Scientist: The target is a DUF4411 family protein from Lactobacillus.

Target sequence: MTKYLLDSNCFIEPMKRYYGFKIFPSFWEWFGKEINKTNSLLIVPKCVSNEINVDPNLAQWSQKNLVSVIYDENQDPLIWAEYGKVIKYIQDCGAYKSSSINEWKKIGKADPLLIAIAIKYNYQIVTFEKGSGQFAYDKNNRWNWKGNVGPMGHEPKIPDIARHFGITCLSLFELEKKLNLTI

Starting binder sequence: MKEKTIKKKKKILQIAKKVIGGNIHYFFELLDKKGIDLDSPEFDYILSDEGEKKFMAKLKKYAKENQ

Here is the predicted structure of the unmutated complex.
């Protein structure tokens, strides 16, 4: 069974924009049930859990519901080779200015870590992040920077980089469909 | 602003109950695909009586095509 690794915006965007706790409490009840079901398919990295715990509205819900699916990356040395491959790729692919590369090299940056975990364990990433539109399959059928414009100054986008490594990204809406959300 | 926010959320719930029986993800997914910001005038039109009717037809078609 495919497992799904959740980005922080899978919690923040619903809370802020789509499924406010006051209007759609049933969404959060459903989400908690999916997380806590036997053989849950959902994985949350510790760094993501830590990020959402700073919001008082999410902290209470997350502390109640996420414990069973937290993956503690600090207890798993096996992902760091994959992390190195991700960082090397953004350095070498030609798509990014130094400031963009340096942003992903910061200690605690979740984005490259999500990709590294997904590569190591063959997870799919769930995120609202969208690709830049500047990547495509090249003549060798490899997913790479198109190179028809100059290097980008914004930080790399998870969908652009993950796809280079064969990792599927889907939105939370696509996950909701796969898990048969009814509210 | 608070009155507008309450009215907006109430209307979204009405749409969800009418169209999709709890498949609200089609509503938000279609808006996202069309690039419609929930704080935009275009979204305010969708929540109007006239705009809702037009959008509901598109939403029903979208949901059928993506089941």
């Amino acid at each position: 069974m495919t497992k799904y690794l959740l980005d922080s915006n899978c919690f923040i965007e619903p809370m802020k924009r789509y499924y406010g706790f006051k209007i759609f409490p049933s969404f959060w009840e459903w989400f908690g049930k999916e997380i806590n079901k036997t053989n849950s398919l959902l994985i949350v990295p510790k760094c993501v859990s830590n990020e959402i715990n700073v919001d008082p509205n999410l902290a209470q819900w997350s502390q109640k519901n996420l414990v069973s699916v937290i993956y503690d990356e600090n207890q798993d040395p096996l992902i760091w080779a994959e992390y190195g491959k991700v960082i090397k790729y953004i350095q070498d692919c030609g798509a990014y200015k130094s400031s963009s590369i340096n942003e992903w090299k910061k200690i605690g940056k979740a984005d490259p870590l999500l990709i590294a975990i997904a590569i190591k364990y063959n997870y799919q990433i769930v995120t609202f992040e969208k690709g830049s539109g500047q990547f495509a399959y090249d003549k060798n059928n490899r997913w790479n920077w198109k190179g028809n414009v100059g290097p980008m100054g914004h930080e790399p986008k998870i969908p652009d980089i993950a796809r280079h490594f064969g990792i599927t990204c889907l939105s939370l809406f696509e996950l909701e469909k796969k898990l048969n959300l009814t509210i | 602003m608070k009155e507008k926010t309450i009215k907006k959320k109430k209307k979204i719930l009405q749409i969800a109950k009418k169209v999709i029986g709890g498949n609200i993800h089609y509503f938000f997914e279609l808006l996202d695909k069309k690039g419609i910001d929930l704080d935009s005038p275009e979204f305010d039109y969708i929540l109007s009586d006239e705009g809702e009717k037009k959008f509901m037809a598109k939403l029903k078609k979208y949901a059928k095509e993506n089941q």

Colleague: All structures and outcomes here are computed, with predicted complexes judged at their interface, and none is measured.

Scientist: The first step is F28L, in the binder's second helix. The starting design has no reliable pose, so F28 has no known partners. What happens?

Colleague: The design ranks higher and becomes the running best. L28 rests against the target's Y18, Y19 and F173. Leucine may fit among these aromatic rings more easily than the bulkier phenylalanine.

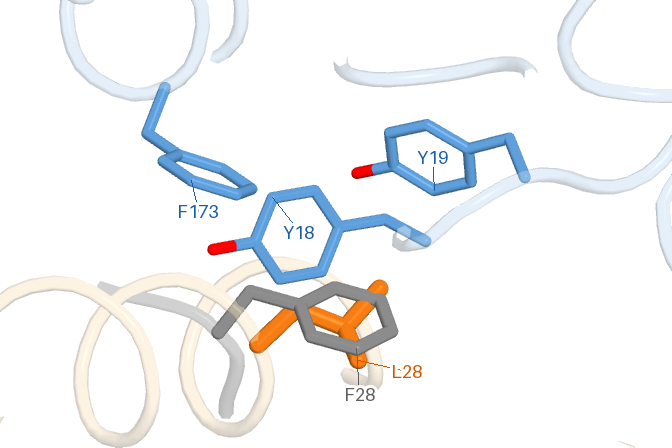
F28L beside target Y18, Y19 and F173, with the old side chain gray, the new one orange and target residues blue. Dashes in these pictures mark polar contacts in a single prediction; the text counts only contacts that most of the models share.

Scientist: Next come K9Q and L38Y together. K9, in the first helix, hydrogen-bonds to the backbone of target K16, while loop residue L38 has no lasting partner.

Colleague: That is a predicted gain, and both are kept. The binder repositions, with Q9 hydrogen-bonding to the target backbone at R17 and G20 and touching Y18, I23 and F24. Y38 lies against target R17 and Y18 and also bonds to the R17 backbone. Amide and hydroxyl groups plausibly suit this exposed backbone, but neither mutation can take the credit alone.

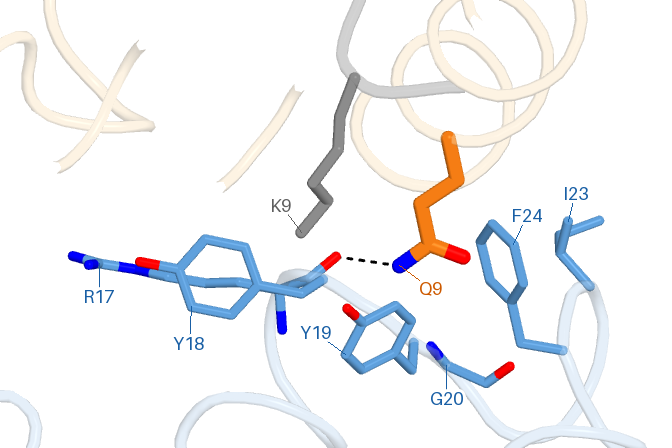
K9Q with target R17, Y18, Y19, G20, I23 and F24, the old binder overlaid on the new pose.

Scientist: What about Y38N, replacing the tyrosine that meets target R17 and Y18?

Colleague: It brings a large predicted loss, so Y38 stays. The complex no longer has a dependable pose. Asparagine can hydrogen-bond, but is probably too short and polar to cover target Y18.

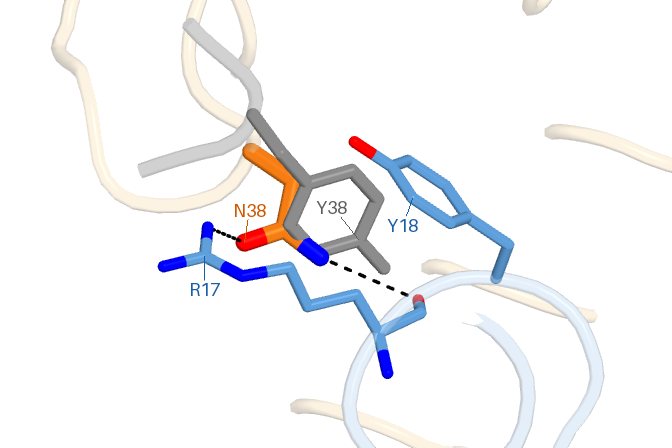
Y38N near target R17 and Y18.

Scientist: And L28I, where the leucine touches target Y18, Y19 and F173?

Colleague: It scores far below the running best, again without a trustworthy pose. The side chains are equally large, so shape is the likely cause: isoleucine branches next to the backbone, which may hinder its fit.

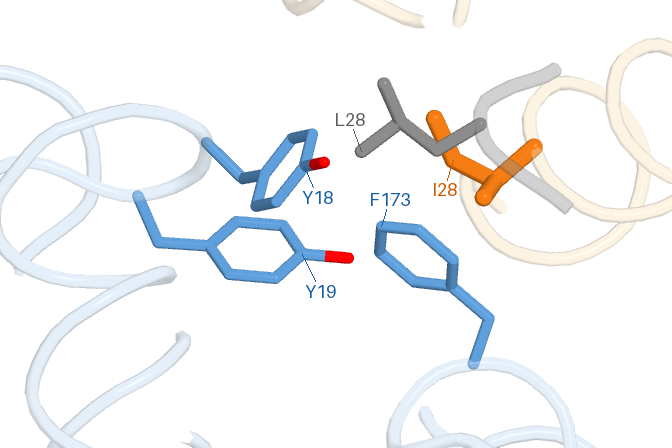
L28I with target Y18, Y19 and F173.

Scientist: L28H changes that same leucine among the aromatic rings. How does it fare?

Colleague: It ranks far higher and is the new running best. H28 keeps the contact with target F173 and hydrogen-bonds to Y19. Nearby, binder I24 moves from target Y19 and F24 to L181. A compact ring with polar nitrogens seems well suited here, offering both a flat face and a partner for tyrosine's hydroxyl.

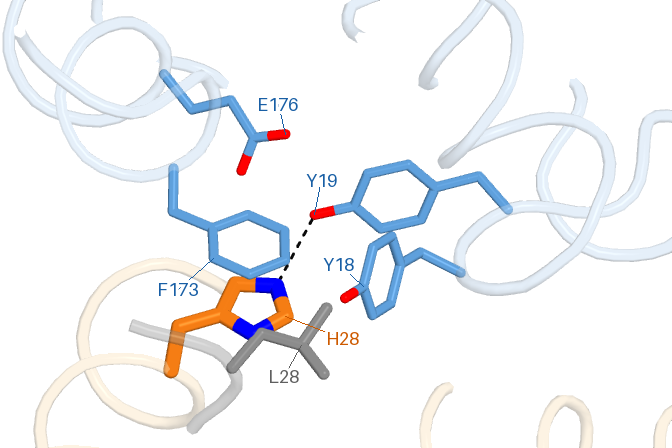
L28H with target Y18, Y19, F173 and E176.

Scientist: In the first helix, I6 leans on target I23. What does I6D do?

Colleague: The predicted loss is large, and I6 remains. D6 still reaches target I23, but binder M1 loses target G20. Placing a charge against a hydrocarbon side chain is probably costly, even though the contact survives.

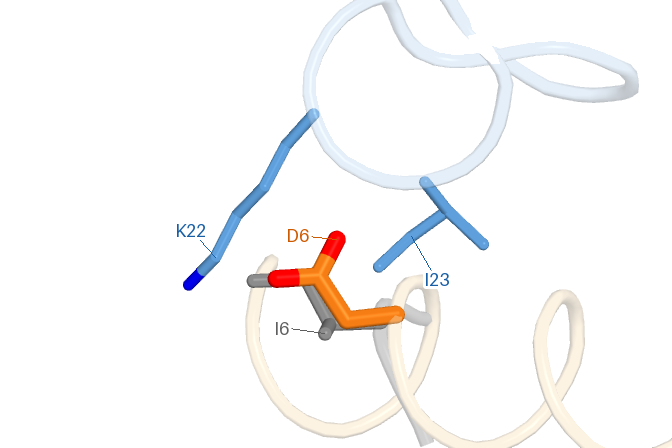
I6D beside target K22 and I23.

Scientist: Now H25Q, in the second helix, where the histidine lies against target K177.

Colleague: That ranks lower and is dropped. Q25 touches target L181 and hydrogen-bonds to its backbone, but the pose shifts. Binder G22 loses its backbone bond with target I183, and H28 its bond to target Y19. The new bond apparently fails to repay the rearrangement.

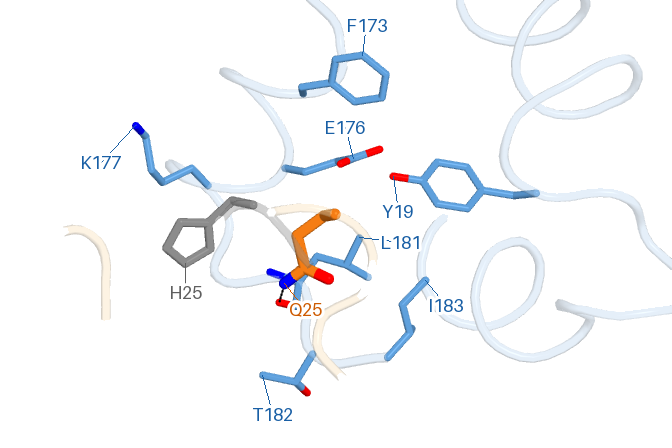
H25Q with target Y19, F173, E176, K177, L181, T182 and I183.

Scientist: K4, early in the first helix, makes no persistent contact with the target. What about K4I?

Colleague: It falls far below the running best. I4 touches target R17 and forms a backbone hydrogen bond with K16, while binder M1 moves from target G20 to E13, K16 and R17. In this shifted pose, Q9 loses its bond to target R17 and its contact with F24. The fresh contacts may come at the expense of better ones.

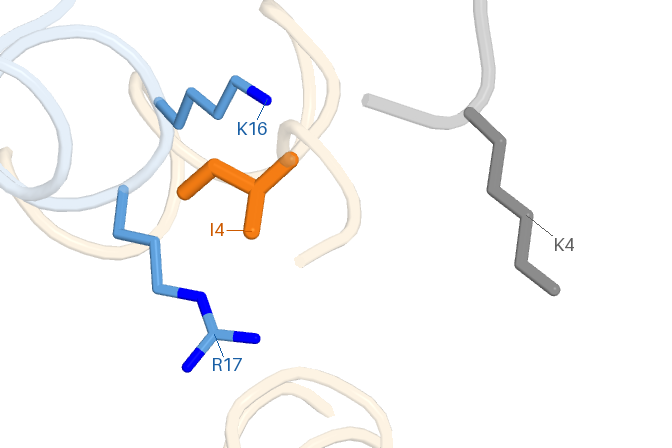
K4I with target K16 and R17, the old binder superimposed on the new pose.

Scientist: M1Q alters the binder's first residue, which rests on target G20.

Colleague: Here the predicted loss is large, so methionine stays. Q1 finds no stable partner. Glycine leaves the target's backbone exposed, and a flexible, nonpolar side chain may settle there better than an amide, though that hardly explains the size of the drop.

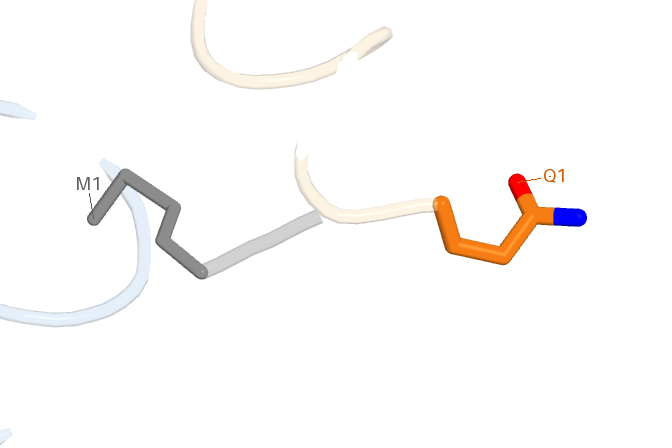
M1Q with the old binder overlaid on the new pose and no target residue near enough to draw.

Scientist: Binder G22, in the loop before the second helix, pairs its backbone with that of target I183. How does G22T do?

Colleague: It ranks far lower. T22 retains the hydrogen bond and adds side-chain contact with I183, but binder I24 leaves target L181 and H28 stops bonding to target Y19. Glycine may permit a turn that branched threonine distorts.

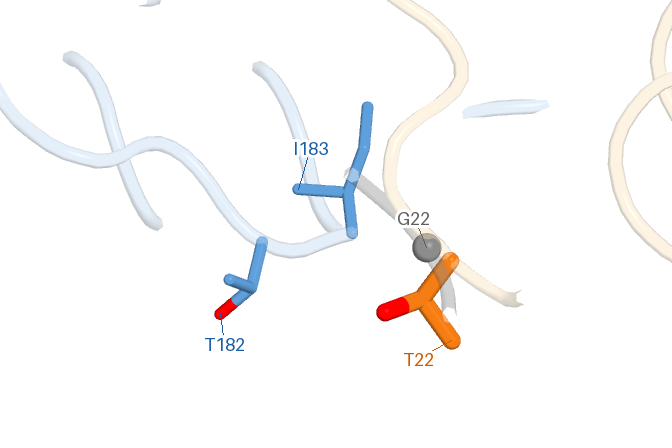
G22T beside target T182 and I183.

Scientist: The next step is I12T, in the first helix, where the isoleucine contacts target F24.

Colleague: The design scores far below the running best. T12 only grazes that ring, and binder M1 loses target G20. Threonine keeps the branching but is smaller and more polar, so it probably covers the phenylalanine poorly.

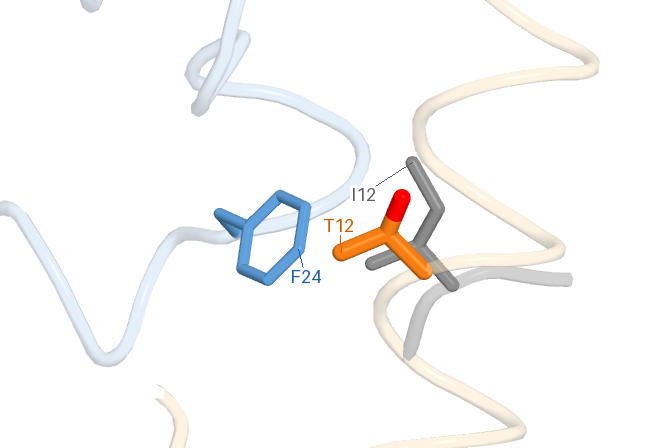
I12T next to target F24.

Scientist: Suppose K4I is paired with H25F. K4 has no regular partner, and H25 touches target K177.

Colleague: The pair gives a large predicted loss and is discarded. F25 spreads across target F173, E176 and K177, while I4 again meets K16 and R17. The pose shifts and Q9 loses its bond to target R17. K4I alone fares similarly, so the phenylalanine need not be at fault.

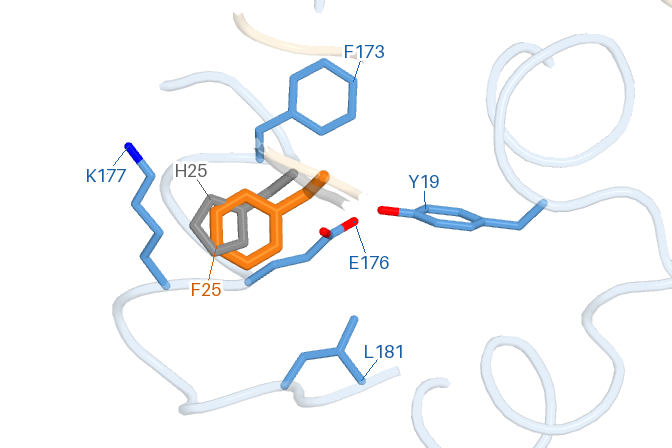
H25F with target Y19, F173, E176, K177 and L181, the old binder laid over the new pose.

Scientist: What about I24F? This isoleucine in the binder's second helix sits against target L181 and I183.

Colleague: It ranks far lower, so I24 is retained. The new ring touches the target's own F24 and I183, but not L181. Binder D32 gains a salt bridge with target K130, while E29 loses its bridge with target K177. The larger side chain may push the helix out of its preferred position.

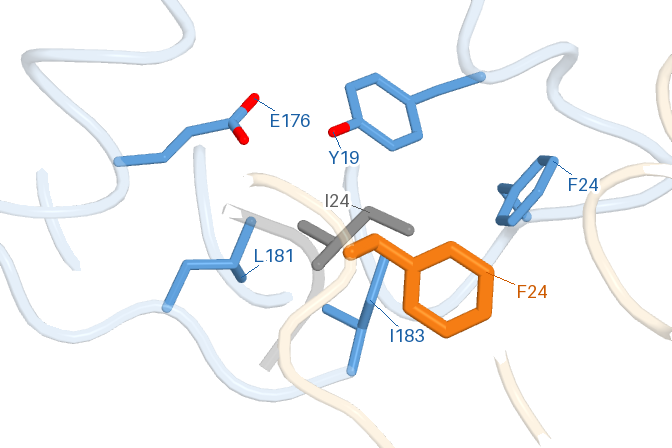
Binder mutation I24F with target Y19, F24, E176, L181 and I183.

Scientist: Now K4I goes with Y38L. In the running best, K4 lacks a steady contact and Y38 lies on target Y18.

Colleague: The result is about level, and the running best is unchanged. L38 keeps the Y18 contact, and I4 meets target K16 and R17. Since K4I alone is a large predicted loss, Y38L appears to compensate in this pairing, though the contacts don't show how. Given the asparagine result, position 38 seems to need nonpolar surface more than a hydrogen bond.

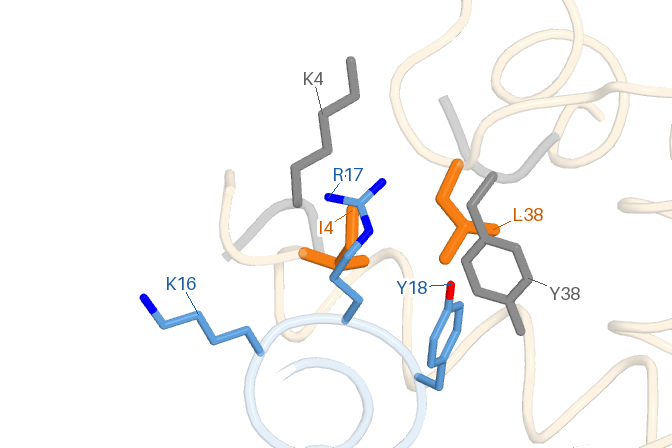
Y38L and K4I with target K16, R17 and Y18.

Scientist: M1T replaces the methionine resting on target G20. What follows?

Colleague: It is a predicted loss and is not kept. Like glutamine, threonine holds no lasting contact, again suggesting that methionine's long nonpolar chain helps. The pose also shifts, breaking the hydrogen bonds from binder G22 to target I183 and from H28 to target Y19.

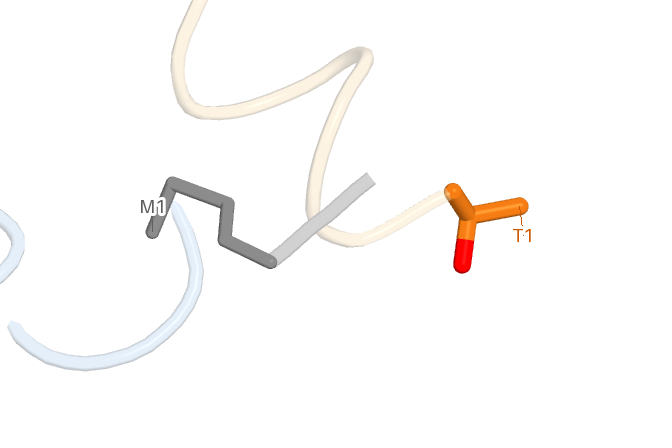
M1T with the old binder superimposed on the new pose and no target residue close enough to show.

Scientist: And G21N with H25F? Loop residue G21 just brushes target T182, and H25 contacts target K177.

Colleague: They score about even with the running best, which stays. N21 still hardly reaches target T182, and F25 touches E176 and K177. Binder N23 gains a hydrogen bond to the backbone of target L181, while H28 loses its bond to target Y19. These changes may cancel, but the two mutations' effects cannot be separated.

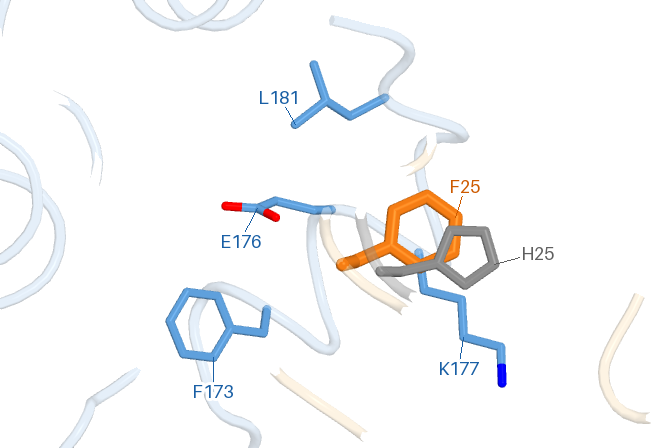
H25F with target F173, E176, K177 and L181.

Scientist: Which design is best overall?

Colleague: The one from the fifth step, carrying K9Q, F28H and L38Y relative to the start. It ranks far higher than the starting design, and its interface is predicted with confidence.

Final binder sequence: MKEKTIKKQKKILQIAKKVIGGNIHYFHELLDKKGIDYDSPEFDYILSDEGEKKFMAKLKKYAKENQ

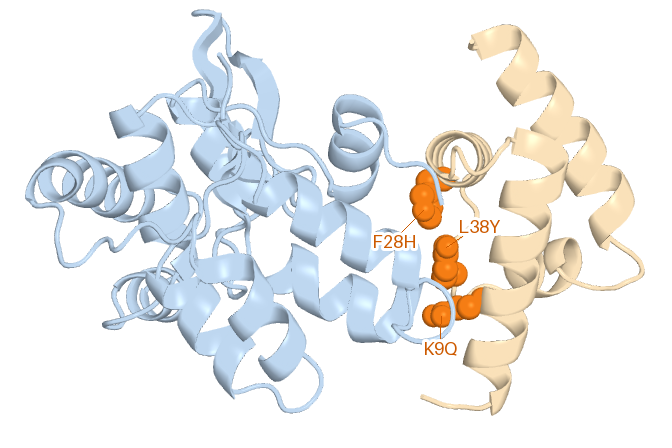
The whole final complex, with the target pale blue, the binder pale orange and side chains that differ from the start as orange spheres.

Scientist: So what does this target want from a binder?

Colleague: The predictions favor nonpolar cover for target I23 and F24, supplied by binder I6, I12 and L13, with methionine at position 1 over target G20. Q9 offers an amide to the neighboring target backbone, although it is only tested together with Y38. At position 38, a sizable, mostly nonpolar side chain suits target Y18.

On the second helix, histidine is the favored choice at 28, bonding to target Y19 and touching F173, and isoleucine at 24 fits target L181 and I183. Glycine is preferred at 22, where the backbone pairs with target I183. Position 25 favors histidine over glutamine and may tolerate phenylalanine. Binder E29 and D39 form salt bridges with target K177 and R17, though neither is varied.

The predictions argue against polar replacements at 1, 6 and 12, asparagine at 38, branching next to the backbone at 22 or 28, phenylalanine at 24, and K4I on its own. Added contacts are no guarantee of a predicted gain when they displace the ones already holding the binder.